Q: The target is the heterocyst frequency control protein PatD from Cylindrospermopsis raciborskii: MSFKYQKYQELKTLVELLLSDVNKAHVYDPTWKSLLGEISGFFAREIAVFTDLESRQQSYQTEISKQIRLLELDMMFLQSAKQTLTIKSRLESIQQRAEILIRYCQNILEISY

The starting binder is a nanobody: QVQLQESGGGLVQPGGSLRLSCAASGFTIGDHETYWVRQAPEKGLEWVSTINQKGGKTYYKDSVKGRFTVSRDNAKNTLYLQMNSLKPEDAAQYYCAALIDENDRLVSYRGQGTQVTVSS

Folding the sequences together gives this model.
Amino acid sequence: MSFKYQKYQELKTLVELLLSDVNKAHVYDPTWKSLLGEISGFFAREIAVFTDLESRQQSYQTEISKQIRLLELDMMFLQSAKQTLTIKSRLESIQQRAEILIRYCQNILEISY
Amino acid sequence: QVQLQESGGGLVQPGGSLRLSCAASGFTIGDHETYWVRQAPEKGLEWVSTINQKGGKTYYKDSVKGRFTVSRDNAKNTLYLQMNSLKPEDAAQYYCAALIDENDRLVSYRGQGTQVTVSS
């Protein structure tokens, strides 16, 4: 039980690190794709494997999975972007998705207490 | 302006101990979630430990549980990581970080880090 909640703390922290880097950036940094790979891999290995979840827990797991996939798409588009306005728009989208992910993790952690 | 400054890194033998410090300015450390992460060569960033804002509840990555202790001193506005029984795999650049809610936006700040080296 408690170890399951700690996995959401780990996921949240990985997303916080990405947010920290993106918040001050004006251009794509290749290390962000690597960090997003760690976020996605951690979720798949450590969180998505859980079964017998309560309805709210399952809903958050589903929404988190969706946001990670959308974040991966935003990263792919950012990586290929050439124009300054497009880069800025993708950076803003990545920031917003990271915030959503962090809030979902916070909500799950708050349920446990 | 928010600033975080890590210190206390160094060279230690396996089994040794170090205490890392993170001096915070521009915010009150006890009002925010703060945490330690590390990065070893050729590896990504790895979460180590967190202390939350309310009640000071602590969380640890399984590989450091029982060996590392996160704490804070609100009077000194400082976060600490006590690292005992250090192993070669703990060698990394250690960063402290804070998650701060600024005008309905979440902002995560991270310091420049302090190096921990473990060698025989």
């Amino acid at each position: 039980m408690s170890f399951k909640y700690q996995k959401y703390q780990e996921l949240k922290t990985l997303v916080e690190l990405l947010l920290s880097d993106v918040n001050k950036a004006h251009v794509y940094d290749p290390t962000w794709k690597s960090l997003l790979g760690e976020i996605s891999g951690f979720f798949a290995r450590e969180i998505a494997v859980f079964t017998d979840l309560e309805s709210r827990q399952q809903s958050y797991q589903t929404e988190i999975s969706k946001q990670i996939r959308l974040l991966e798409l935003d990263m792919m588009f950012l990586q290929s972007a050439k124009q300054t306005l497009t880069i800025k728009s993708r950076l803003e989208s990545i920031q917003q998705r990271a915030e959503i992910l962090i809030r979902y993790c916070q909500n799950i952690l708050e349920i446990s207490y | 302006q928010v600033q975080l400054q890590e210190s206390g890194g160094g060279l230690v033998q396996p089994g040794g101990s170090l205490r890392l410090s993170c001096a915070a300015s521009g915010f009150t450390i006890g009002d925010h979630e703060t945490y330690w992460v590390r990065q070893a060569p050729e590896k990504g960033l790895e979460w180590v430990s967190t202390i939350n804002q309310k009640g000071g509840k602590t969380y640890y990555k399984d590989s450091v549980k029982g060996r590392f202790t996160v704490s804070r001193d609100n009077a000194k506005n400082t976060l600490y990581l006590q690292m005992n029984s250090l192993k070669p795999e703990d060698a990394a650049q250690y960063y402290c970080a804070a998650l701060i809610d600024e005008n309905d936006r979440l902002v995560s700040y991270r310091g420049q880090g302090t190096q921990v080296t473990v060698s025989s």

Where do they meet?

A: On a mostly helical surface of PatD. The nanobody's framework and loops cover the stretch around target Gln9, Thr13, Glu16 and Leu17, while CDR3 also reaches target Glu99, Ile102 and Arg103. Numbering is sequential along each chain, without an antibody scheme. All structures and outcomes here are computer predictions from a model's assessment of the interface, not measurements.

Q: What does S108F do?

A: Binder Ser108, in CDR3, lies against target Glu16 and Ser20 and hydrogen-bonds to both. The mutant scores about level with the parent, which stays. Phenylalanine adds packing on target Leu17 but loses the bond to Glu16's backbone and some contacts elsewhere, so the effects may cancel.

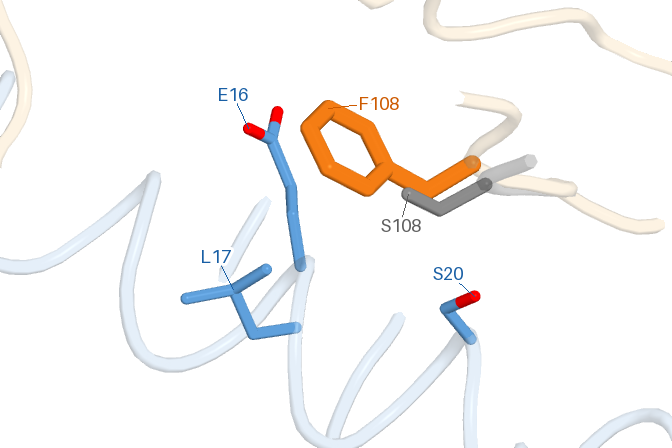
S108F beside target Glu16, Leu17 and Ser20, with the old side chain gray, the new one orange and target residues blue. Each close-up shows one of several predicted models, with close polar atoms joined by dashes; only those that persist from model to model count as bonds in the text.

Q: And Y59M+L99H+R105N?

A: Binder Tyr59 touches target Gln9, Leu99 touches target Glu16, and Arg105 bonds to target Gln95 and Glu99. Predicted affinity decreases sharply, with no reliable pose. Losing the Glu99 salt bridge may contribute, but the substitutions cannot be separated.

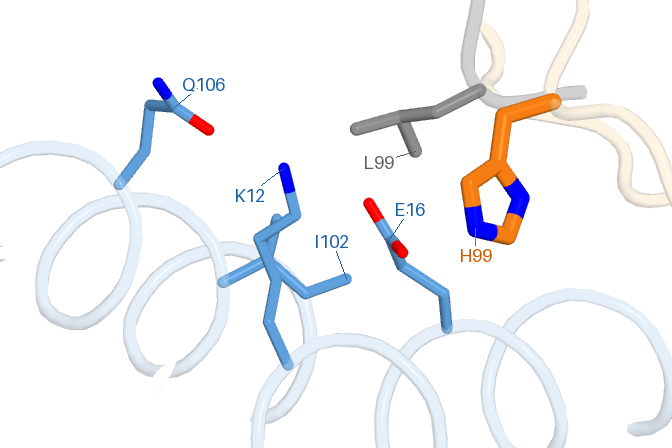
L99H near target Lys12, Glu16, Ile102 and Gln106.

Q: What about S108L?

A: This again replaces the serine bonded to target Glu16 and Ser20. It is a large predicted loss, and the model cannot place the binder confidently. Since phenylalanine is tolerated, size alone is no explanation; leucine's branched shape may fit poorly.

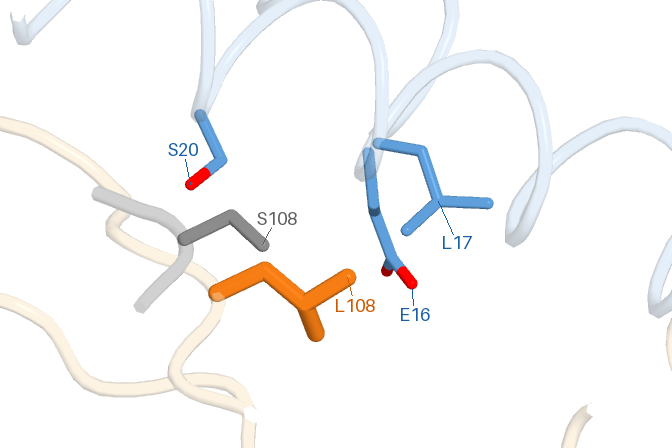
S108L beside target Glu16, Leu17 and Ser20.

Q: How does T50Y+L99R+R105K fare?

A: Binder Thr50, in CDR2, hydrogen-bonds to target Gln9, while Leu99 and Arg105 meet target Glu16 and Glu99. The mutant scores far below the parent and has no dependable pose. Larger side chains at 50 and 99 could crowd the interface.

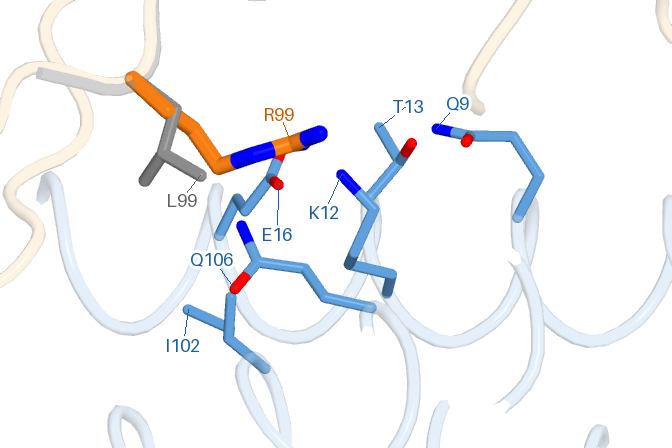
L99R overlaid on the parent's pose, near target Lys12, Thr13 and Glu16.

Q: What happens with L106V?

A: Binder Leu106, in CDR3, rests against target Ile102 and Arg103. By the model, the mutant is less likely to bind. Its placement is uncertain, but valine may be too short to fill that patch.

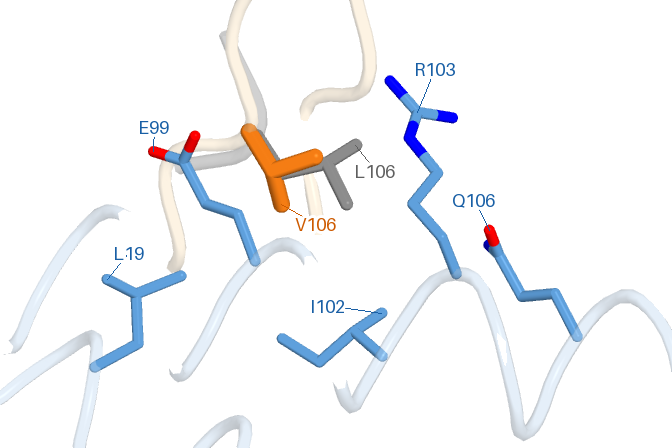
L106V near target Glu99, Ile102 and Arg103.

Q: And E33D+S108L?

A: Binder Glu33, in CDR1, forms a salt bridge with target Lys12 near the like-charged Glu16; Ser108 bonds to target Glu16 and Ser20. Predicted affinity falls steeply, and no clear pose emerges. S108L does that alone, so this says little about aspartate.

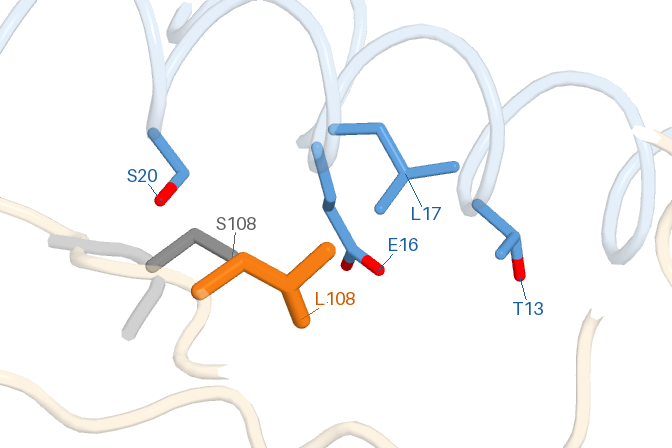
S108L near target Thr13, Glu16, Leu17 and Ser20.

Q: What about I29F+L106D?

A: Binder Ile29, in CDR1, has no lasting target contact, whereas Leu106 covers target Ile102 and Arg103. The mutant scores far lower, without a trustworthy pose. Aspartate may sacrifice nonpolar packing, though I29F could also disturb its own loop.

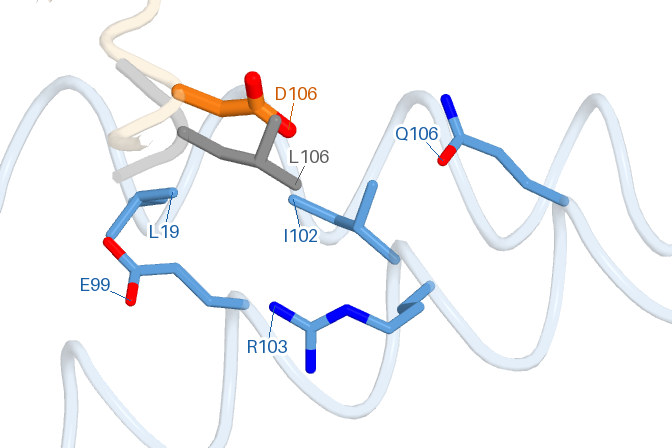
L106D near target Glu99, Ile102 and Arg103.

Q: And H32R+E33A+L106T?

A: Binder His32 has no regular partner, Glu33 pairs with target Lys12, and Leu106 meets target Ile102 and Arg103. The predicted loss is large and the pose unresolved. Removing a salt bridge while shrinking a hydrophobic contact is a plausible cause.

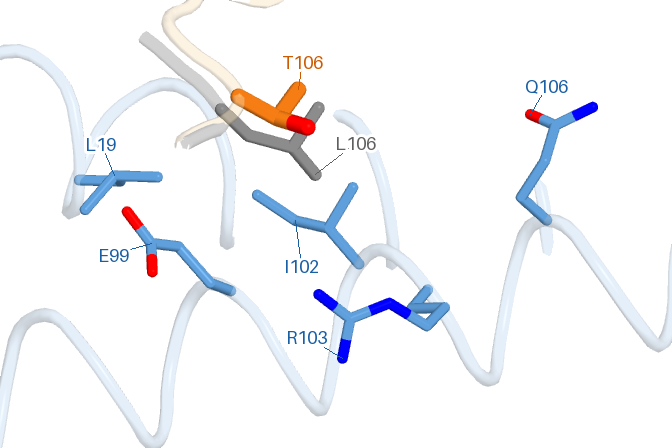
L106T near target Glu99, Ile102 and Arg103.

Q: What does I100V+V107H do?

A: Both lie in CDR3, where Ile100 makes no consistent target contact and Val107 only grazes target Asn23. Predicted affinity increases, and this mutant becomes the parent. The new residues are just as peripheral, and binder Arg105 loses its hydrogen bond to target Gln95, so the contacts do not explain the gain.

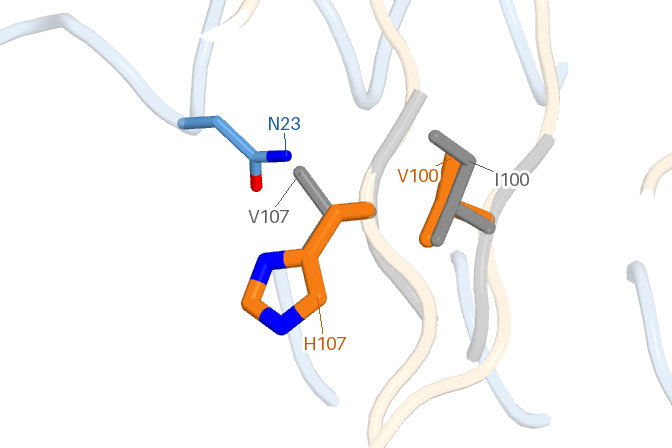
I100V+V107H with target Asn23.

Q: How about Y35R on that parent?

A: Binder Tyr35, in CDR1, lies against target Thr13 and Glu16 and hydrogen-bonds to the latter. The mutant is more likely to bind, by the model, and is carried forward. Arg35 keeps that packing, forms a salt bridge with Glu16, and hydrogen-bonds to target Thr13 and Gln9, including Gln9's backbone. Nearby, binder Val37 shifts from target Leu17 to Thr13. Arginine's charge and multiple donors probably outweigh repulsion from neighboring target Lys12.

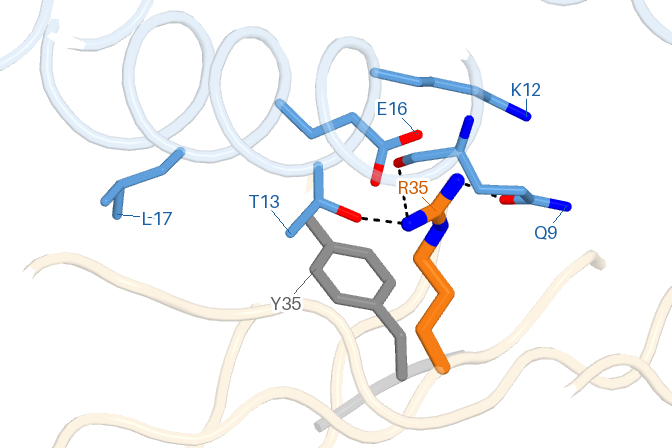
Y35R among target Gln9, Lys12, Thr13 and Glu16.

Q: And H107I?

A: Binder His107 just brushes target Asn23. The mutant scores below the parent. Isoleucine touches Asn23 as lightly, but binder Arg35 loses its packing and its bond to target Gln9's backbone, suggesting an indirect effect.

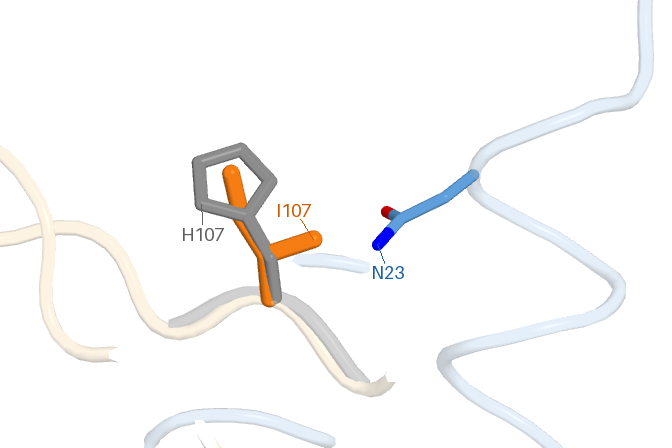
H107I beside target Asn23.

Q: What about R35Y+H107I+S108F?

A: Binder Arg35 links target Gln9, Thr13 and Glu16, His107 skims target Asn23, and Ser108 bonds to target Glu16 and Ser20. The result is a predicted loss. Tyr35 contacts only Glu16, without a salt bridge, while Phe108 reaches target Leu17. Losing arginine's network probably hurts, though H107I is unfavorable by itself.

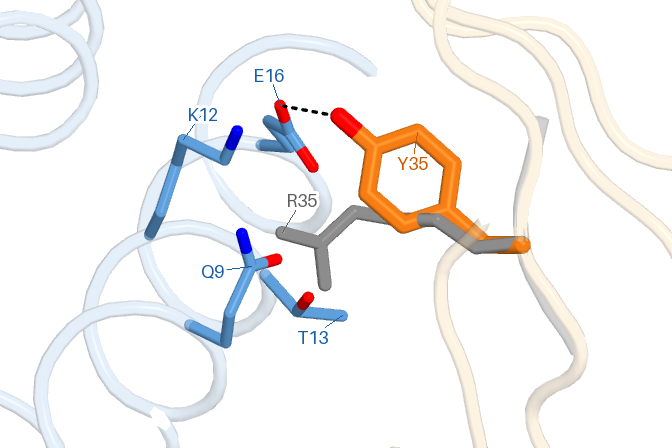
R35Y among target Gln9, Lys12, Thr13 and Glu16.

Q: How does K54R+T58I+Y59N fare?

A: In CDR2, Lys54 grazes target Glu110, Thr58 has no stable partner, and Tyr59 now rests on target Met1 and Tyr5. The mutant scores above the parent and replaces it. Asn59 packs against Tyr5 and hydrogen-bonds to it, and binder Lys57 gains contact with target Tyr113. The new bond may help, but Arg54 and Ile58 could contribute despite making no steady contact.

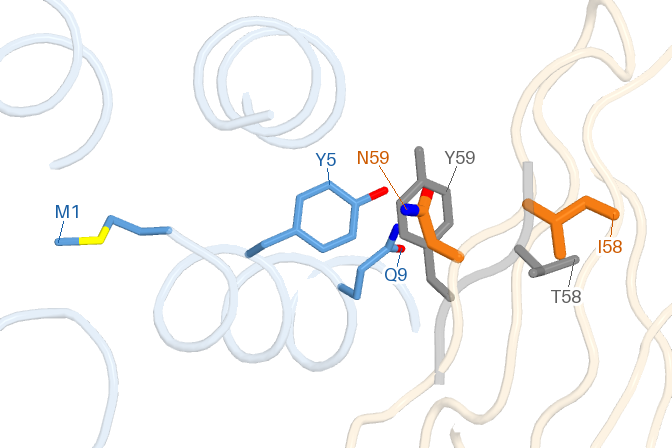
T58I+Y59N near target Met1, Tyr5 and Gln9.

Q: And N59T+D104I+R105Y?

A: Binder Asn59 bonds to target Tyr5, Asp104 lightly touches target Glu99 and Arg103, and Arg105 forms a salt bridge with Glu99. Predicted affinity decreases greatly. Thr59 meets target Met1 and Tyr5 without a hydrogen bond, Ile104 has no firm contact, and Tyr105 only brushes Arg103. The missing polar pairings probably matter, despite a new salt bridge from binder Arg110 to target Asp21.

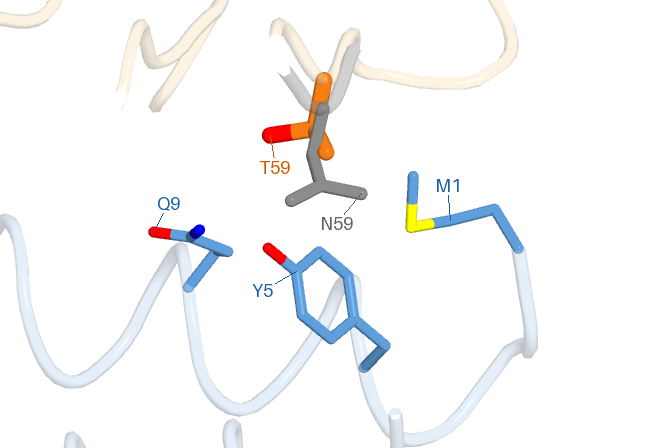
N59T near target Met1, Tyr5 and Gln9.

Q: What does L106V do in this parent?

A: Here binder Leu106 nestles against target Glu99, Ile102 and Arg103, with its backbone bonded to Glu99. Valine again scores lower. It keeps the backbone bond but no longer reaches Arg103, supporting the idea that length matters.

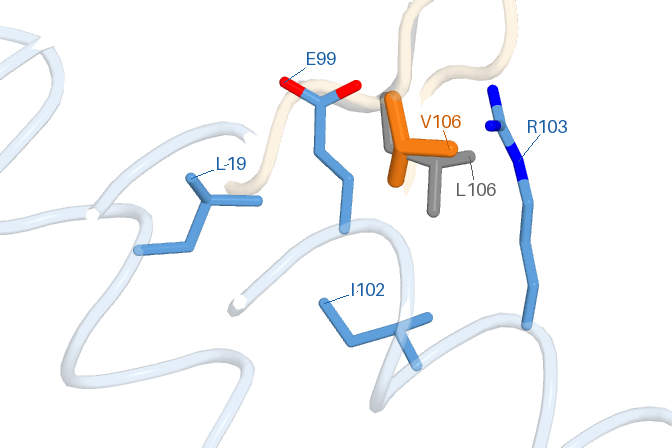
L106V beside target Glu99, Ile102 and Arg103.

Q: What about E33L+L99F?

A: Binder Glu33 pairs with target Lys12, and Leu99 leans on target Glu16. The model finds the mutant much less likely to bind and gives no convincing pose. Leucine cannot keep the salt bridge, and phenylalanine may crowd the site.

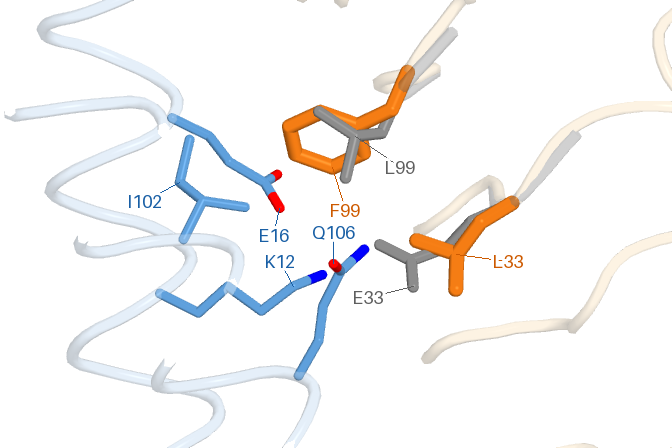
E33L+L99F overlaid on the parent's pose, near target Lys12 and Glu16.

Q: And D101E+L106D?

A: Binder Asp101 forms a salt bridge with target Arg103, which Leu106 covers along with target Glu99 and Ile102. This is a large predicted loss, with the pose uncertain. Aspartate at 106 may lose packing and repel Glu99, although it never appears as a lone substitution.

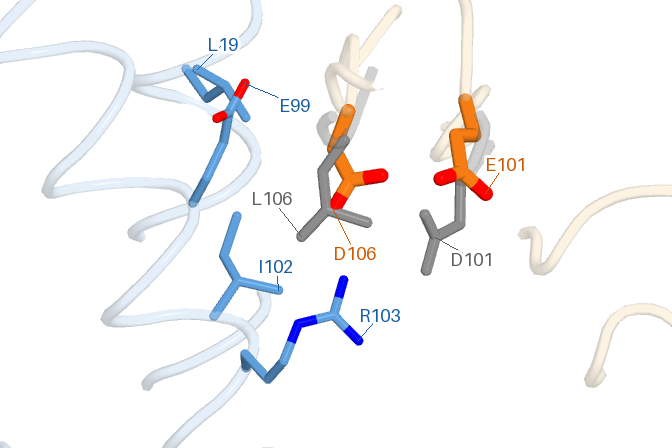
D101E+L106D near target Glu99, Ile102 and Arg103.

Q: Which design comes out best overall?

A: The one carrying Y35R+K54R+T58I+Y59N+I100V+V107H, which scores far above the start and has a confidently predicted interface: QVQLQESGGGLVQPGGSLRLSCAASGFTIGDHETRWVRQAPEKGLEWVSTINQRGGKINYKDSVKGRFTVSRDNAKNTLYLQMNSLKPEDAAQYYCAALVDENDRLHSYRGQGTQVTVSS

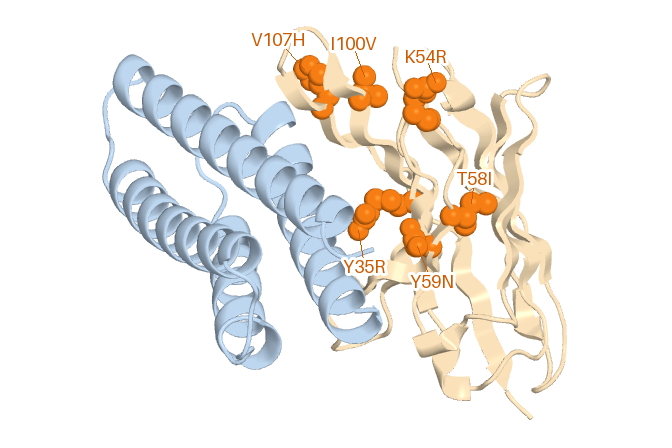
The whole final complex, with the target pale blue, the binder pale orange and side chains that differ from the start as orange spheres.

Q: What does this target want from a binder?

A: The predictions favor arginine at binder position 35, joining target Gln9, Thr13 and Glu16, and leucine at 106, long enough to span target Glu99, Ile102 and Arg103. Small polar residues suit two other spots: binder Ser108 against target Glu16 and Ser20, and probably Asn59 against target Tyr5. Histidine is preferred to isoleucine at binder 107, despite little direct contact.

The favored design also pairs charges: binder Glu33 with target Lys12, Lys61 with target Glu10, Asp101 with target Arg103, and Arg105 with target Glu99. Binder Val37, Leu45, Trp47 and Leu99 supply hydrophobic packing. None of these is changed alone, so their individual importance is inferred.

The predictions argue against leucine at binder 108, shorter or acidic side chains at 106, and combinations that replace Leu99 or remove the salt bridges of Glu33 or Arg105.